Mutating a minibinder against a GIY-YIG nuclease family protein

A tyrosine on one of the target's strands was the landmark of this site, with several side chains of the starting 83-residue minibinder gathered around it. The target was a GIY-YIG nuclease family protein from Alphaproteobacteria, possibly just one domain of it. All structures, and all verdicts on whether binding rose, fell or held steady, came from computation rather than measurement.

Target sequence: MTVTLEWQGPVGADRIPNDPLIFENLCQAGVYLRIKSYAGGRIVAYAGQSVSLLARFDQHLSTMLGLASPLRDEIGGEVFTGDAAARLEAYGDLNRVTALAAADVRRVRFLYALCDDYFHTEHMNLAEGLLQRRIVQRIADVENAVLAPGVIPNDVPDRWTNDFSALEDADRDLLYKLLGDDAMTLDMLPDNAV

Starting binder: PIEKFNLDKEEAKDVVRKYQREGKIKIVVYKYKKDDPDKKYYFEAYNKKKGKKKILIEDLAEKLEYDDDDDDDYEYEVQIYKL

A model of the two together, with the target as the first chain:
Amino acid sequence: MTVTLEWQGPVGADRIPNDPLIFENLCQAGVYLRIKSYAGGRIVAYAGQSVSLLARFDQHLSTMLGLASPLRDEIGGEVFTGDAAARLEAYGDLNRVTALAAADVRRVRFLYALCDDYFHTEHMNLAEGLLQRRIVQRIADVENAVLAPGVIPNDVPDRWTNDFSALEDADRDLLYKLLGDDAMTLDMLPDNAV
Amino acid sequence: PIEKFNLDKEEAKDVVRKYQREGKIKIVVYKYKKDDPDKKYYFEAYNKKKGKKKILIEDLAEKLEYDDDDDDDYEYEVQIYKL
């Protein structure tokens, strides 16, 4: 059985608060990529899932603005680590650190694929793991957080495809680079049973 | 592993952030319930090299931040490996 992830977006900080219909649409479950783009072509990506994409996207932005996340400069170099010690030190220089946070928040865009009649919420841990694995396979020398799914349930779809046709050209090209155009299959996942 | 910790969520995030900036380190995190130690396997791999890579995957500590489960029910075993 094949499931297709139908990718949508982009949604950024400037769009989330301004449209009530977007709020309702994003209250749904799904998987997502948080993308930050920097001068010189650096891309920083995060793959995740949530039962409410709106709540999760807000959490990403509020965590950055709250100085609880790494912050990067114009070219994507990490200049603020986001741990408690760095945050306490930053209170002595709030103007600079909040300007860094605001700038990095403006770089964020989310691309997402909603759960539907075929992509069910109980599949989200599996789908997230497939996305993480595919990106690591295709992007050499990348540090990655890969969340392995727990026990794989019976009767899960064994083939997962990505549909980029709703995306603007730049995001379609990026996701093709990260995920490719061939199916993601269960044999990509680690053996989590052990 | 060169280090092994049994931690709560906030401690695990701090340890992960400390080590994820070091080169040639792999970090593995296991998450399990305190009263049900059958582990759910979380496999996190860092093969960090200093450089100018154009595409980065953001860090493991953020994965721990966005965990929806009740923190009081879980422990985190963090293992550090030298590559």

That tyrosine was target Y46. A long binder loop ran along its strand, making backbone hydrogen bonds to target I43 and A45, and continued to the helix bearing target R56. Each variant was built on the best design so far, called the working design. Mutations always refer to the binder.

Y41F with I57V was predicted to be tolerated, leaving binding about the same. Binder residue 41 went from grazing target A148, P149 and V194 to packing against V151, while the shorter V57 lost isoleucine's packing on target I135 and V142. Gain and loss may have cancelled, and the starting binder remained the working design.

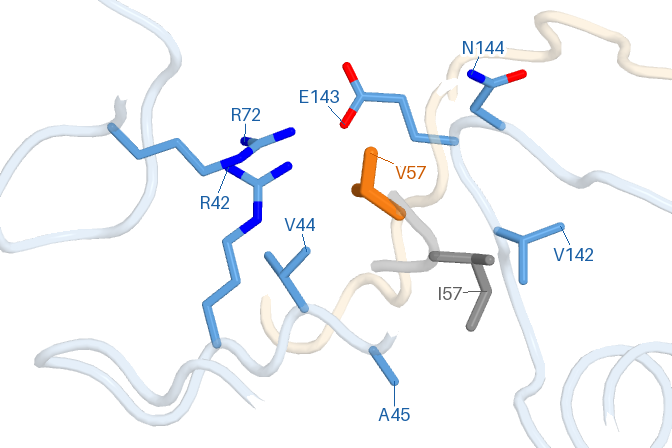
I57V near target V44, A45, V142 and N144, with the old side chain gray, the new one orange and target residues blue. These views use one predicted model apiece and draw its polar contacts as dashes; the discussion ignores those that don't recur across predictions.

Predicted binding was weaker with E58Y and D59R. Binder E58 had formed a salt bridge with target R34 and lain against V44 and Y46, while binder D59 sat near the like-charged target E78. Arginine might have relieved that repulsion, but tyrosine could not keep the salt bridge. No reliable pose emerged, and the pair was dropped.

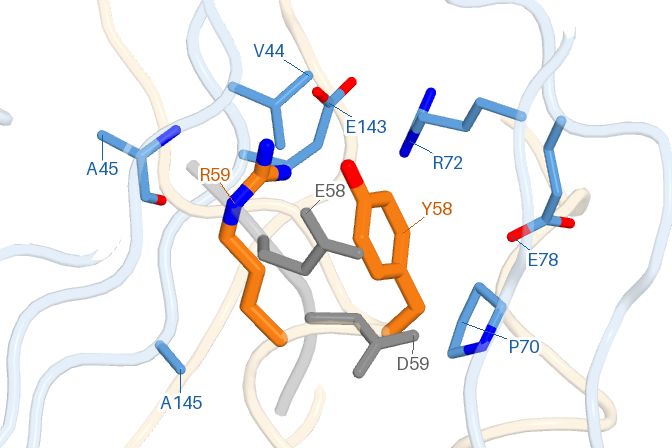
E58Y and D59R laid onto the earlier pose, near target V44, P70, R72 and E78.

K53G and K54E together were predicted to be advantageous. Binder G53 gave up lysine's packing on target D141 but kept the backbone hydrogen bond to R42. Binder E54 stayed paired with the backbone of target I43, adding a backbone hydrogen bond to D141 and a salt bridge to K177. The charge reversal plausibly suited that target lysine, though neither mutation was tested alone. This became the working design.

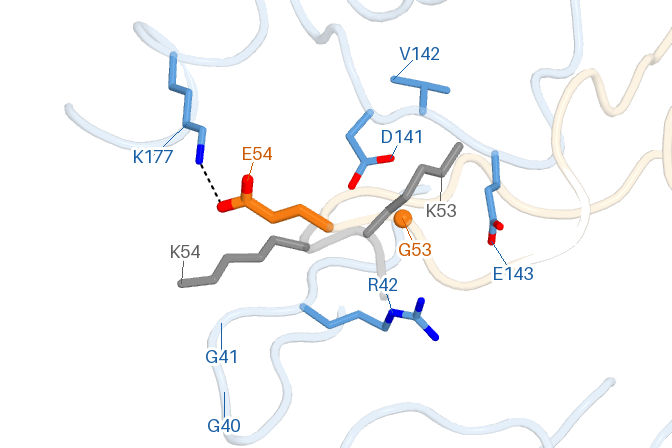
K53G and K54E with target R42, D141, E143 and K177.

G51Y plus Y66W made predicted binding much weaker, and both were discarded. Binder G51 had hydrogen-bonded to target E143 through its backbone, and binder Y66 had nestled among target Y46, R56, Q59, H60 and T63. Either larger side chain could have crowded its surroundings, but the variant gave no dependable structure to check.

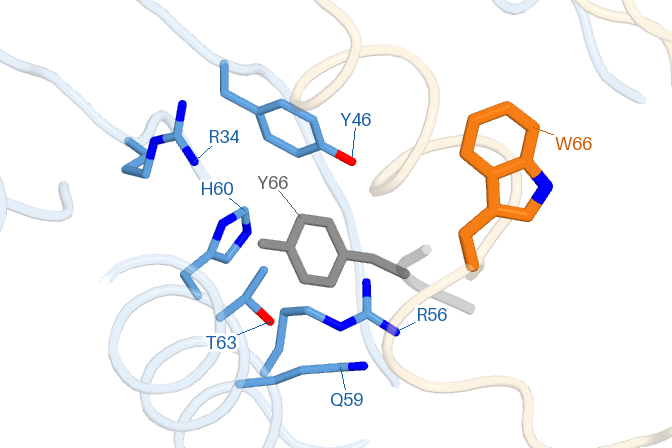
Y66W laid onto the earlier pose, among target Y46, R56, Q59, H60 and T63.

The combination of I55G and L56R was predicted to be severely damaging. Binder I55 had packed against target I139, K177 and L178, and binder L56 against R42, V44 and E143. Glycine removed a hydrophobic side chain and arginine brought a positive charge toward target R42, either of which might explain why no convincing complex formed. The working design stood.

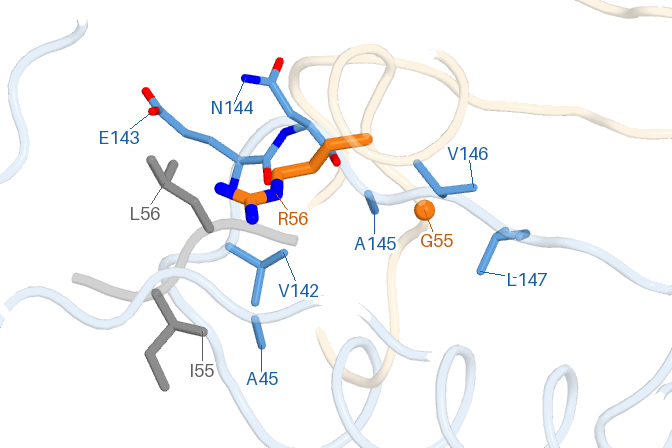
I55G and L56R laid onto the earlier pose, near target A45, E143, N144 and V146.

With Y41F and E65I, predicted binding grew stronger. Binder F41 only brushed target L147, P149 and N192, where tyrosine had by then no steady contact. Binder I65 made a backbone hydrogen bond to target Q59, which glutamate had merely skimmed. Contacts elsewhere were both gained and lost, so the structure offered no clear explanation. Both mutations were carried forward.

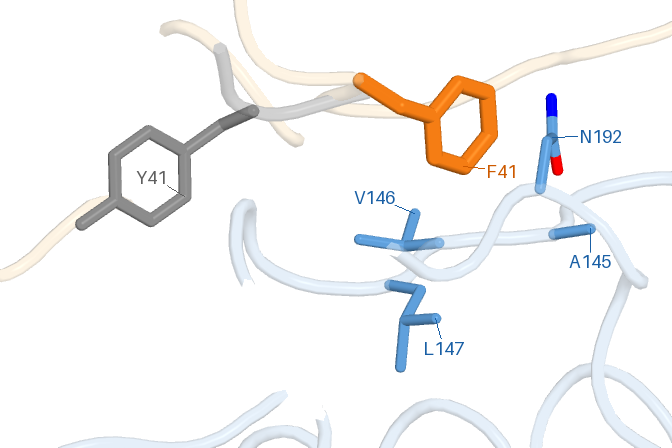
Y41F near target V146, L147 and N192, with the old binder laid onto the new pose.

Y42V, A45K, K63F and Y66D were together predicted to be highly damaging, and none was kept. Binder Y42 and A45 had lacked steady target contacts, but K63F removed the charge that paired with target E128, and Y66D removed the ring resting on target Y46, R56, Q59 and H60. Those losses were plausible causes, although the variant could not be placed with confidence.

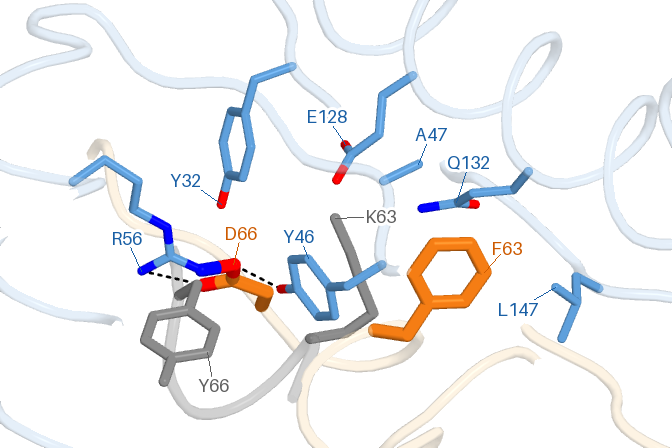
K63F and Y66D with target Y46, R56, E128 and Q132.

Next came E10D, Y42L, I55V and I57M, for which predicted binding was weaker. Binder V55 held on to target I139 and L178 but lost I43, and binder M57 moved from target Y46 and N144 to Q132 and I135. Binder D10 made no steady contact, and L42 only grazed the target around P149. The contacts singled out no culprit, and the set was rejected.

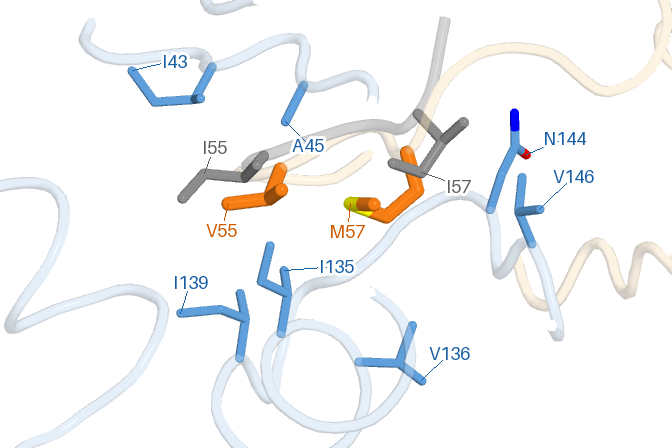
I55V and I57M near target I43, I135, I139 and N144.

Pairing Y42L with I65V left predicted binding far weaker. Binder L42 gained packing on target A148, but V65 lost the backbone hydrogen bond to target Q59, and binder F43 came off target V146. Since Y42 had no steady target contact, it may have been supporting the binder's own fold. Neither mutation was retained.

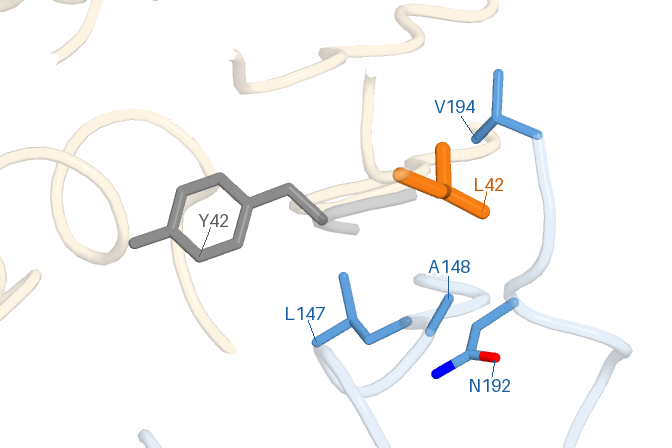
Y42L beside target L147, A148, N192 and V194.

K48F and D68E were predicted to be strongly damaging. Binder F48 packed on target N144, whereas lysine had just grazed E143. Binder E68 kept the salt bridge to target R56 but lost aspartate's packing on S50 and V51 and its hydrogen bond to the V51 backbone. The extra methylene may have spoiled a close fit despite preserving the charge. The working design was unchanged.

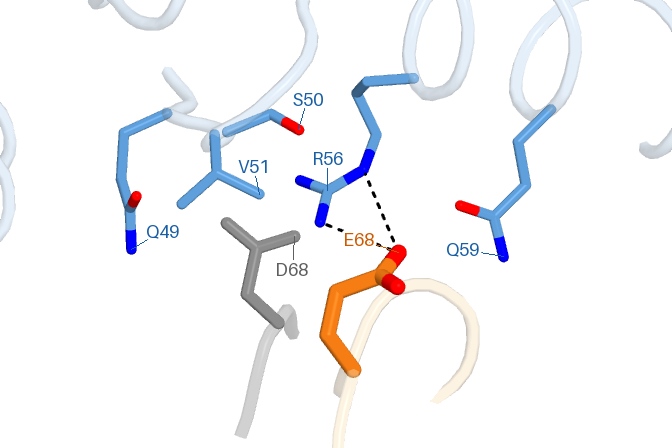
D68E with target S50, V51 and R56.

Predicted binding was much weaker for K48L, K49E, E54D and I55M, which were also set aside. The two binder lysines had lightly touched target E143 and D141, binder E54 had lain against D141, and binder I55 had packed on target I43, I139 and L178. Removing positive charge beside these target acids may have hurt, but no trustworthy pose was available to show it.

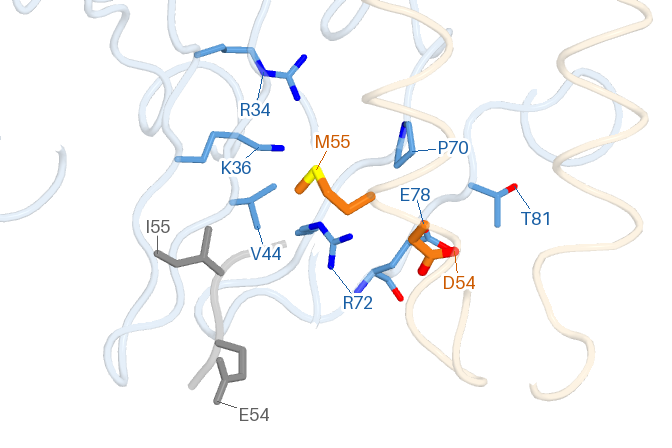
E54D and I55M laid onto the earlier pose, with target R34, K36, V44 and R72.

E22Q, I55V, L56V and I57M were predicted to be advantageous and entered the working design. Binder V55 still packed on target I139 and now made backbone hydrogen bonds with D141 and E143. Binder V56 kept the pairing with target I43 and A45, while its packing shifted from R42 to E143 and N144. Binder M57 packed on target Q132 and A145 and paired with the N144 backbone; binder Q22 made no steady contact.

The loop thus bonded to two stretches of target backbone, perhaps helped by valine's preference for extended conformations. I55V and I57M had already appeared in a variant with weaker predicted binding, so the accompanying mutations evidently mattered.

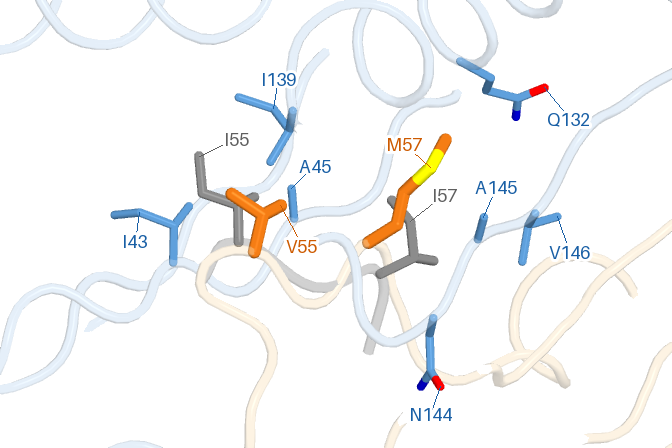
I55V and I57M among target I43, Q132, I139, N144 and A145.

V55I with E58I was predicted to be very damaging and was not adopted. Binder I55 regained target L178 but lost the backbone pairing with D141 and E143. Binder I58 settled on target V44, A45 and Y46, swapping a backbone hydrogen bond to N144 for one to A45. The added hydrophobic packing apparently did not compensate for leaving the target's 141–144 stretch.

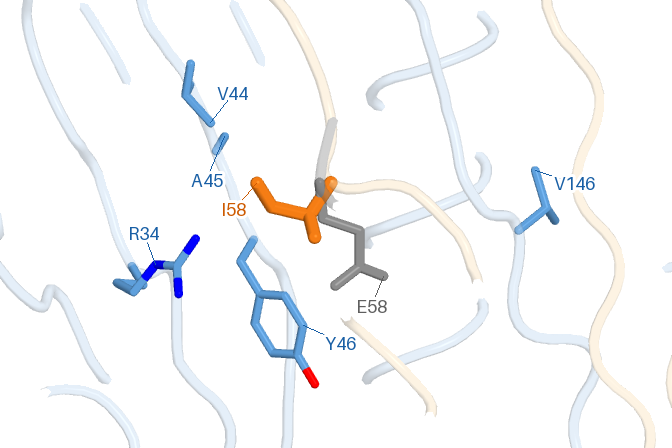
E58I near target R34, V44, A45 and Y46.

N47Y and M57V gave weaker predicted binding. Binder Y47 packed on target E143 and N144 but lost asparagine's hydrogen bond to N144. Binder V57 still touched target A145 but no longer reached Q132. Either loss could have contributed, and the working design kept N47 and M57.

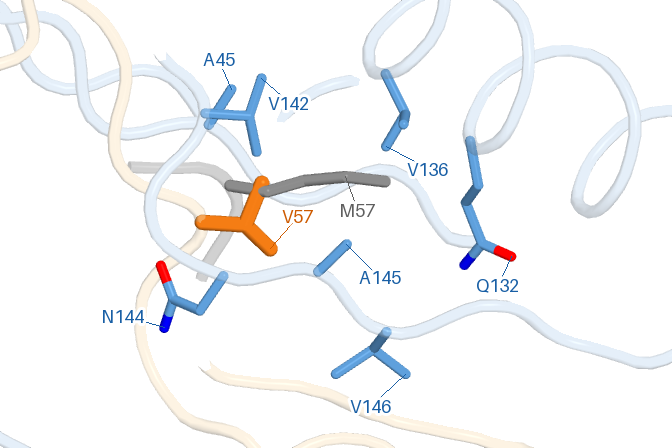
M57V with target Q132, N144 and A145.

R17G, K50L, E54S and V56A were jointly predicted to be damaging. Binder G17 lost arginine's hydrogen bonds to the backbone of target A68 and G82. Binder S54 hydrogen-bonded to target D141 but gave up the K177 salt bridge, and binder A56 lost packing on target N144. Binder L50 grazed target E143 just as lysine had. Several small losses probably added up, and the variant was dropped.

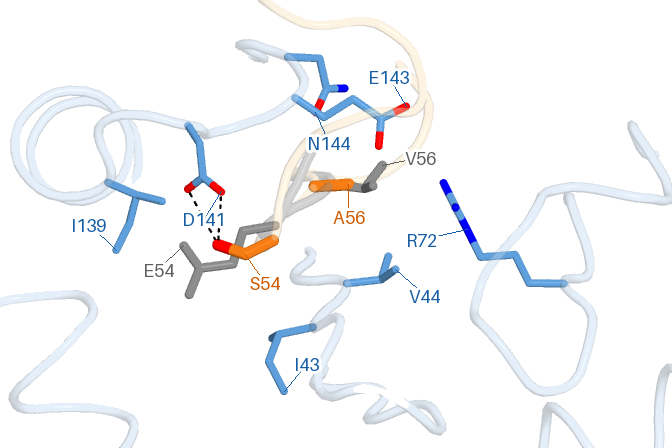
E54S and V56A near target I43, D141, E143 and N144.

The best design overall carried E22Q, Y41F, K53G, K54E, I55V, L56V, I57M and E65I. Its interface was modelled with confidence, and its predicted binding was far stronger than the starting binder's.

Final binder: PIEKFNLDKEEAKDVVRKYQRQGKIKIVVYKYKKDDPDKKFYFEAYNKKKGKGEVVMEDLAEKLIYDDDDDDDYEYEVQIYKL

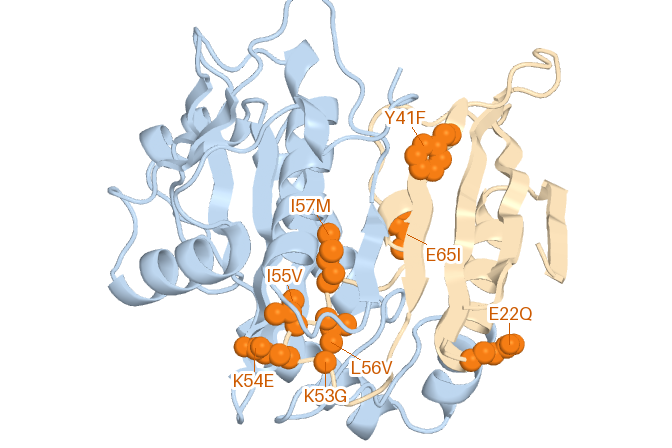
The final complex, with the target pale blue, the binder pale orange and side chains that differ from the start as orange spheres.

Although mutations were only tested in groups, the predictions favored an extended binder segment at 54–57, paired with the backbone of target I43, A45 and 141–144. Its preferred side chains were glutamate at 54 for target K177, valines at 55 and 56, and methionine at 57 to reach target Q132. Around it, they favored keeping binder R17 and N47 for hydrogen bonds, K63 for target E128, Y66 against the target's 56–63 helix, and the short acid D68 beside target V51 and R56. They disfavored variants that replaced binder Y42 or Y66, put bulk at 51, removed the charge at 48 or 58, or placed glycine at 55 and arginine at 56.